Q: A lone phenylalanine sits on a helix of the flagellar protein FliT from an unclassified Mariprofundus, the target for this nanobody. Both chains are numbered sequentially, with no antibody scheme.

Target: MKTSPDAVQDQISGCLKALDGLNRCIRGRNWAKLGERDRALNSAMNQLQISVEKLPNLDDNLISQLQSLNLQFRRTQRKLSSLIRAAESDIASLEKGMRKVAMIREALDG

Starting nanobody: DVQLQASGGGSVQAGGSLRLSCVASQNIGDLVAMGWYRQVPGSQRERVALILLGLISYAGSVEGRFTISRDNAKNSIYLQMNNLKPEDSAVYYCRAYSRGSYWGQGTQVTVSS

Structure prediction before any mutation:
């Protein structure tokens, strides 16, 4: 399988577009699309990883782009994890409150 | 120009464990990839475990038994090898990848039945 710096460059662009899409979903709290966008990003990153591993050499520009992409990817994944953890905490608090309301309602009826 | 020093190989009975270490001469945070490969005489080097772009991948034959990790403060990566089998016997090489591939000198792992 041939791999070229131009093909890797195109794959980096694809990863950046997927990152932007996921980041917009995170900012917009678009729960319906988060999973799809996360999977798309991870698939694009995996394909890039395979291609980069096969290149015999990387010039300084490509190295810089890959390192920048890696940092952006990790930052986005941390933001996603943070968002999910915050939502889980909110759900737990709501469930606790709902149990208290149910107990009060039962006491009033009895 | 990356210089790599691998260590931790040795002989062990089947079912045993070993931990390989690889120290890099430069900040490993600046590398595109680091990982472990192995080679038996007459065969090509095969990937055992690789960290590339924040992702870890393993050869299927070692998944669940081997764990790669990194310590940026010590410029090191490690390979924890558990439940070793005779077919894991090989020379293990660490690899760093930036402008090109840089290889450490191998460390022999021998697993006896």
């Amino acid at each position: 399988m041939k791999t070229s710096p131009d093909a890797v460059q195109d794959q980096i662009s694809g990863c950046l577009k997927a990152l932007d899409g996921l980041n917009r979903c995170i900012r917009g709290r678009n729960w319906a699309k988060l999973g799809e966008r996360d999977r798309a990003l991870n698939s694009a990153m995996n394909q890039l990883q395979i291609s980069v591993e096969k290149l015999p050499n990387l010039d300084d520009n490509l190295i810089s782009q890959l390192q920048s992409l890696n940092l952006q990817f990790r930052r986005t994944q941390r933001k996603l994890s943070s968002l999910i953890r915050a939502a889980e905490s909110d759900i737990a608090s709501l469930e606790k409150g709902m149990r208290k309301v149910a107990m009060i309602r039962e006491a009033l009826d009895g | 120009d990356v210089q790599l020093q691998a260590s931790g190989g040795g002989s062990v009975q089947a079912g045993g464990s070993l931990r390989l270490s690889c120290v890099a001469s430069q900040n490993i945070g600046d590398l595109v990839a680091m990982g472990w490969y192995r080679q038996v005489p007459g065969s090509q080097r095969e990937r055992v475990a690789l960290i590339l772009l924040g992702l870890i991948s393993y050869a299927g034959s070692v998944e669940g038994r081997f764990t790669i990790s990194r310590d940026n403060a010590k410029n090191s990566i490690y390979l924890q090898m558990n439940n070793l089998k005779p077919e894991d016997s090989a020379v293990y090489y660490c690899r760093a990848y930036s402008r090109g591939s840089y290889w450490g000198q191998g460390t022999q792992v021998t697993v006896s039945s």

What kind of evidence is there?

A: All structures and binding effects here are model predictions, not experimental findings. Mutations are in the nanobody, and each variant is compared with the reference, the best design so far.

Q: The starting design has no reliable pose, so Y97 in CDR3 has no known partners. Is Y97I expected to improve, impair or maintain binding?

A: It is predicted to improve binding and becomes the reference. I97 only grazes target V52, E53 and L58, so removing a bulky ring may matter more than adding contacts.

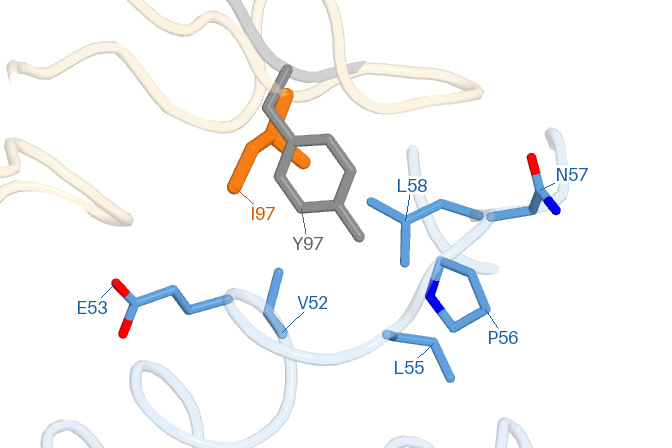
Y97I near target V52, E53 and L58, with the old side chain gray, the new one orange and target residues blue. Each close-up shows one of several predicted models, with close polar atoms joined by dashes; only those that persist from model to model count as bonds in the text.

Q: L53 in CDR2 packs against target M45, L48 and L66. Does L53Y compromise recognition?

A: No, predicted recognition is about the same, and leucine stays. Tyrosine lies against target L66, Q67 and N70, while backbone hydrogen bonds to Q67 and N70 disappear elsewhere. Gains and losses may cancel.

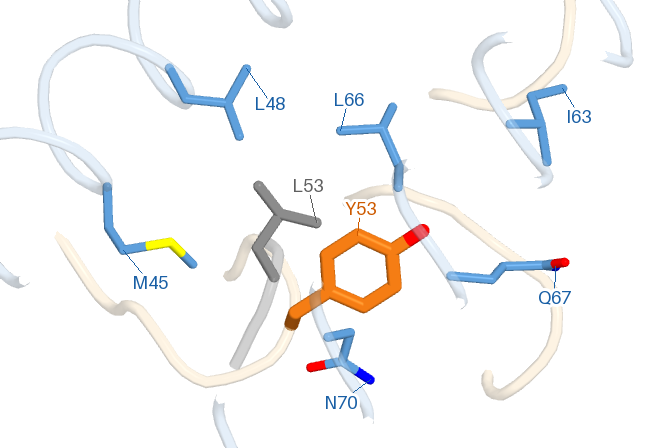
L53Y among target M45, L48, L66, Q67 and N70.

Q: S57 in CDR2 hydrogen-bonds to target Q49. Would S57N loosen the hold?

A: Unlikely; the hold is predicted to tighten, and N57 is kept. It bonds to the same glutamine. The longer amide may reach more comfortably, but the contacts show no clear gain.

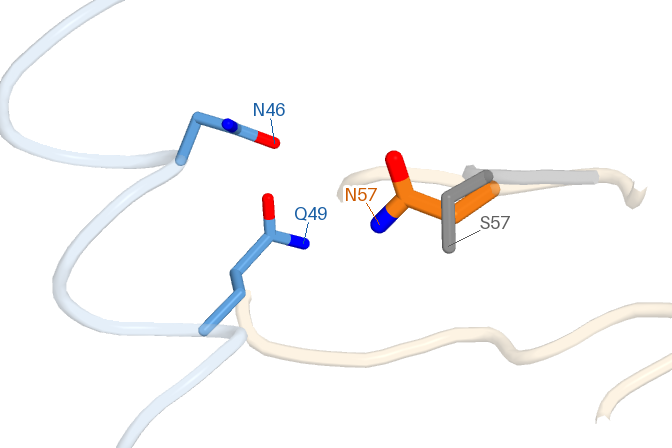
S57N beside target N46 and Q49.

Q: R99 in CDR3 forms a salt bridge with target D60 and a backbone hydrogen bond with target L58. Would binding suffer with R99L?

A: Yes, predicted binding suffers severely, so arginine stays. No reliable pose remains. Leucine cannot pair with aspartate, suggesting that the charge helps anchor the loop.

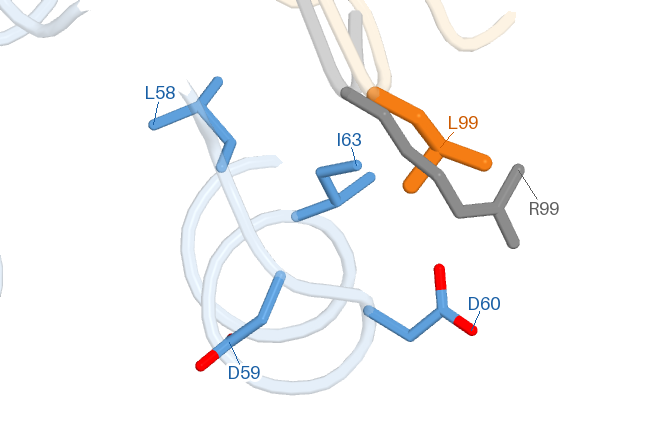
R99L laid onto the earlier design's pose, near target L58, D60 and I63.

Q: L55 in CDR2 rests on target M45 and F73. Is L55W an upgrade?

A: More of a predicted sidegrade, so the reference stands. Tryptophan also covers target N46 and Q49, but the nanobody's G54 loses its hydrogen bond to target N70, perhaps offsetting the added surface.

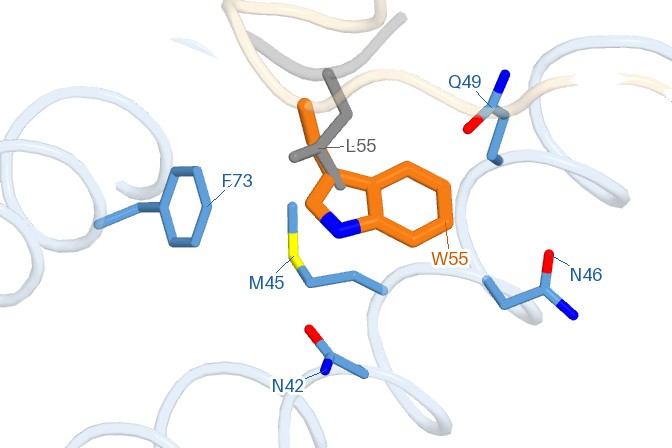
L55W beside target M45, N46, Q49 and F73.

Q: In the reference, G54 in CDR2 has that backbone bond to target N70. Does G54A bind more or less avidly?

A: About equally, as modelled, and glycine stays. Alanine merely brushes target N70 and R74, without the bond, so its methyl seems to add little here.

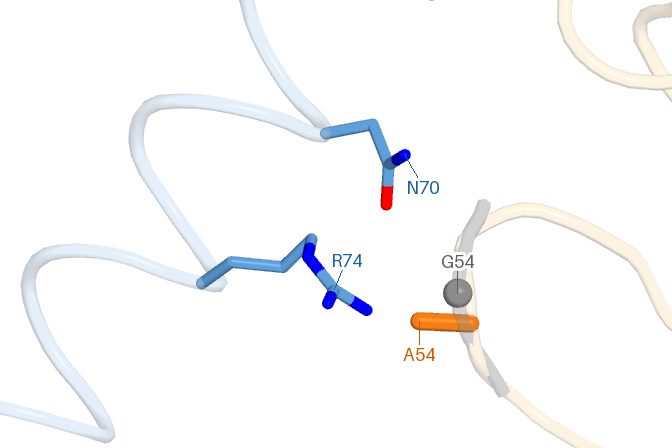
G54A near target N70 and R74.

Q: A33 in CDR1 has no steady contact, while L55 touches target M45 and F73. What is the estimate for A33L/L55W?

A: Predicted binding improves, and both are carried forward. L33 reaches target V52; W55 spreads over target N42, M45, N46, Q49 and F73, hydrogen-bonding to N42. Since L55W alone changed little, the added leucine probably matters, by itself or together with tryptophan.

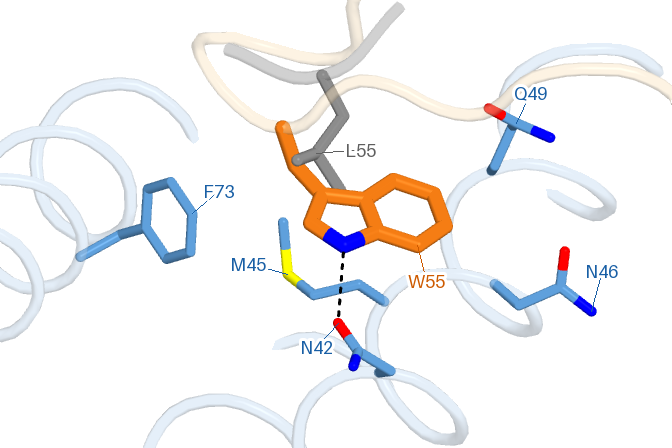
The L55W mutation of A33L/L55W, with target N42, M45, N46, Q49 and F73.

Q: L50 in CDR2 packs against target Q49, and R95 in CDR3 hydrogen-bonds to the backbone of target E53. Does L50V/R95Y compromise recognition?

A: Yes, predicted recognition weakens, and neither is kept. V50 still meets target Q49, but Y95 hardly reaches E53. The lost bond is a plausible cause, though the two effects cannot be separated.

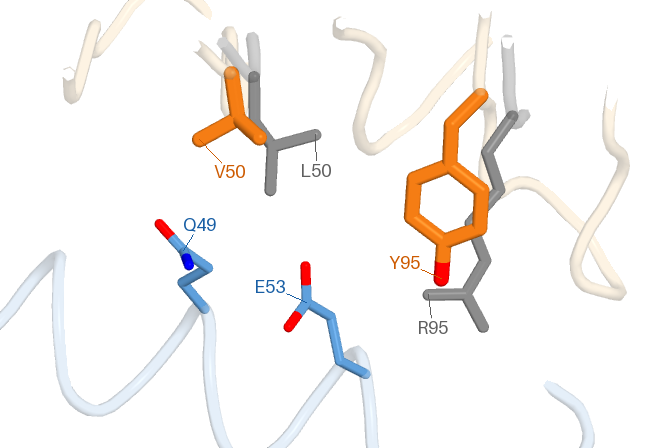
L50V/R95Y near target Q49 and E53.

Q: Would R95N alone, at that same contact with target E53, weaken the hold?

A: Yes, the predicted hold weakens sharply, so R95 stays. Asparagine finds no steady partner, and the nanobody's framework R47 also loses its packing on E53. Arginine's reach and charge probably both suit this acidic spot.

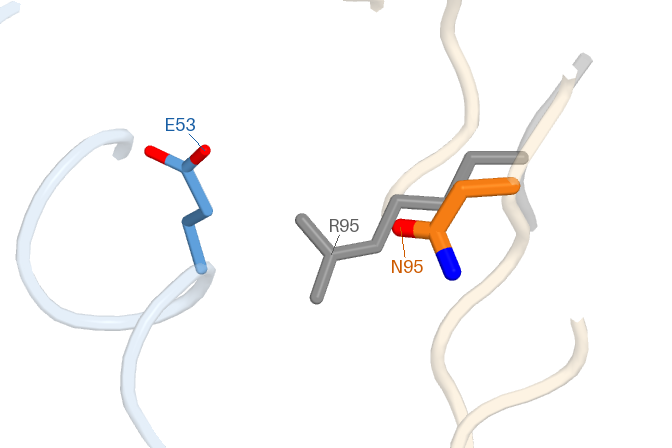
R95N near target E53.

Q: L33 sits against target V52. If L33R is made, does binding suffer?

A: Yes, heavily in the prediction, and it is dropped. There is no longer a dependable pose, perhaps because a long, charged side chain fits poorly against valine.

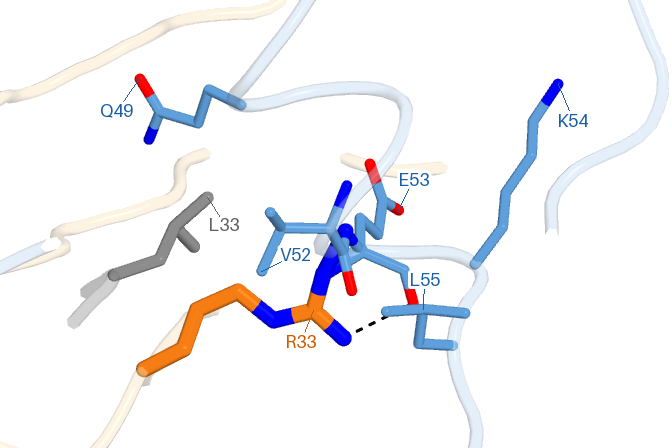
L33R near target Q49, V52 and E53.

Q: With L33 on target V52, and S101 in CDR3 skimming target P56, is L33W/S101V an upgrade?

A: No, a large predicted downgrade, and both are discarded. W33 contacts target V52 and E53 and bonds to the Q49 backbone, while V101 meets target P56. Yet the nanobody's R99 loses its backbone bond to target L58. Either mutation might displace CDR3.

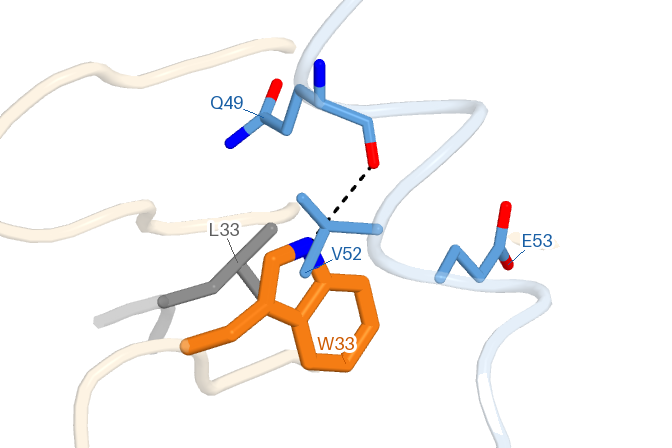
The L33W mutation of L33W/S101V, with target Q49, V52 and E53.

Q: L52 in CDR2 contacts target L48 and Q49. Does L52F bind more or less avidly?

A: More avidly, by prediction, making it the reference. Phenylalanine keeps both contacts and adds target M45 and V52, apparently filling this largely hydrophobic patch better.

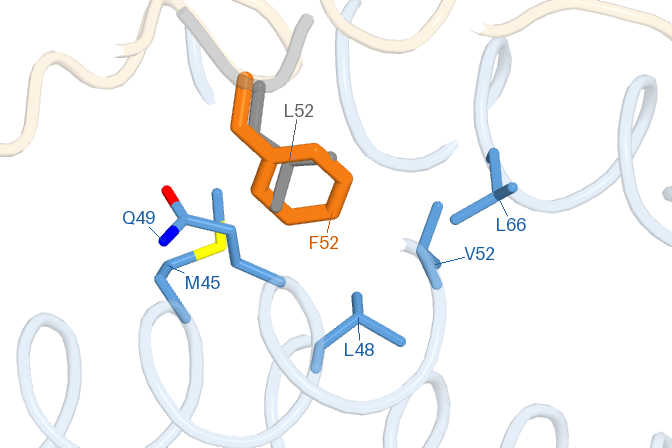
L52F among target M45, L48, Q49 and V52.

Q: G29 in CDR1 has no lasting contact. What should be expected from G29N?

A: It is expected to maintain binding and is not adopted. Asparagine barely reaches target Q67, so the position seems peripheral.

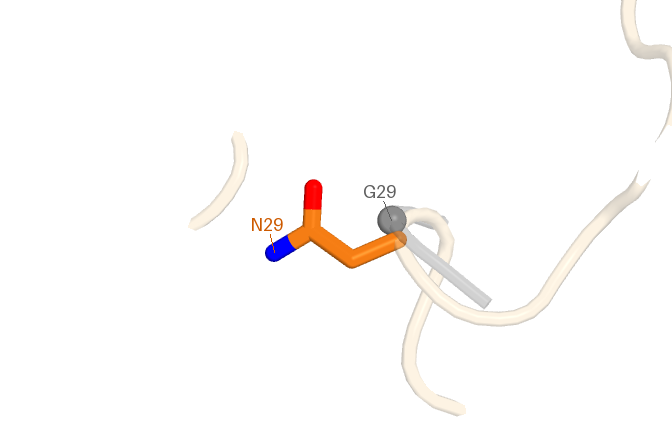
G29N, with no target residue close enough to be drawn.

Q: G54 now only brushes target N70 and F73. Does G54A compromise recognition in this reference?

A: No, predicted recognition improves, and alanine is kept. It packs against target F73 and R74, with a backbone hydrogen bond to N70. The same mutation was neutral earlier; the intervening changes, including F52 and W55 in its own loop, may have positioned it better.

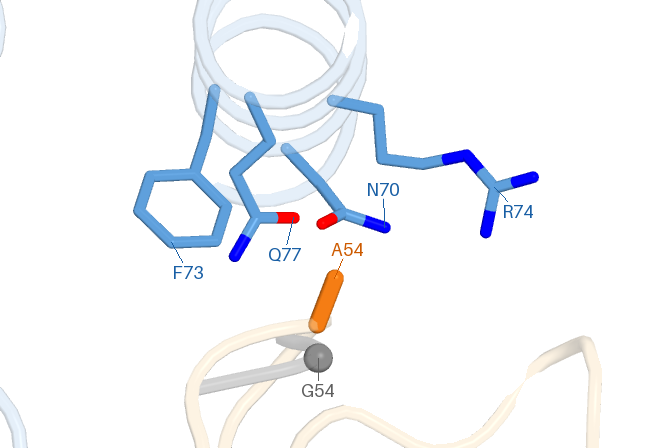
G54A beside target N70, F73 and R74.

Q: F52 lies against target M45, L48, Q49 and V52. Would F52Y compromise the hold?

A: Yes, the modelled hold is much weaker, so F52 stays. Tyrosine loses target M45, and the nanobody's W55 loses its bond to target N42. The hydroxyl probably crowds a greasy patch that offers it no partner.

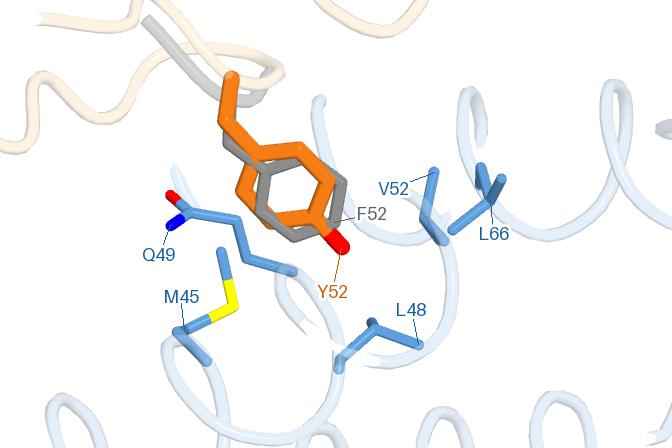
F52Y among target M45, L48, Q49 and V52.

Q: W55 covers target N42, M45, N46, Q49 and F73, hydrogen-bonding to N42. Would binding suffer with W55F?

A: No, it is predicted to hold steady, and W55 remains. Phenylalanine gives up the bond and the Q49 contact but keeps the rest, suggesting that neither is essential.

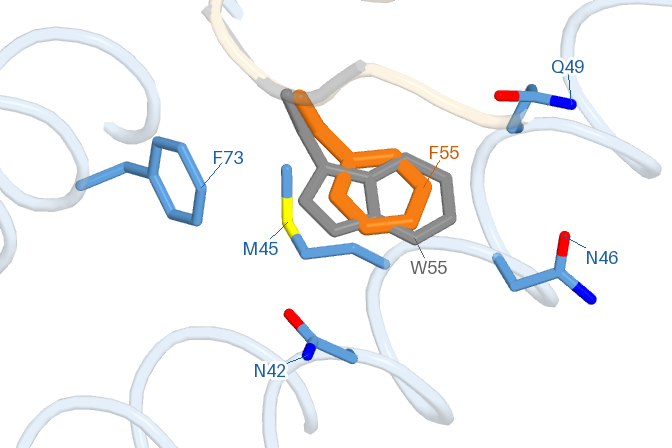
W55F beside target N42, M45, N46, Q49 and F73.

Q: Which design is best overall?

A: The one carrying A33L/L52F/G54A/L55W/S57N/Y97I, with a confidently modelled interface and far better predicted binding than the start.

Final nanobody: DVQLQASGGGSVQAGGSLRLSCVASQNIGDLVLMGWYRQVPGSQRERVALIFLAWINYAGSVEGRFTISRDNAKNSIYLQMNNLKPEDSAVYYCRAISRGSYWGQGTQVTVSS

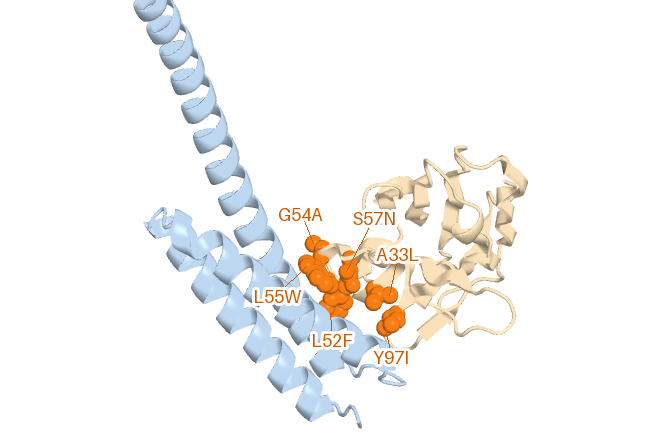
The final complex, with the target pale blue, the nanobody pale orange and side chains that differ from the start as orange spheres.

Q: What does this target want from a binder?

A: The predictions favor a mostly hydrophobic CDR2 against the helices: F52 on target M45, L48 and V52, L53 on target L66 and L69, and small A54 beside target N70 and F73. Position 55 accepts tryptophan or phenylalanine over target M45 and F73, and N57 adds an amide that ends up bonded to target N46.

They also favor arginines facing the acids, with the nanobody's R47 and R95 at target E53 and its R99 at target D60. Medium aliphatic side chains suit nanobody positions 97 and 33, although L33 has no steady contact in the final model. The changes to avoid are replacing R95 or R99 with the neutral residues tried, adding a hydroxyl to F52, putting arginine at 33, and combining W33 with V101.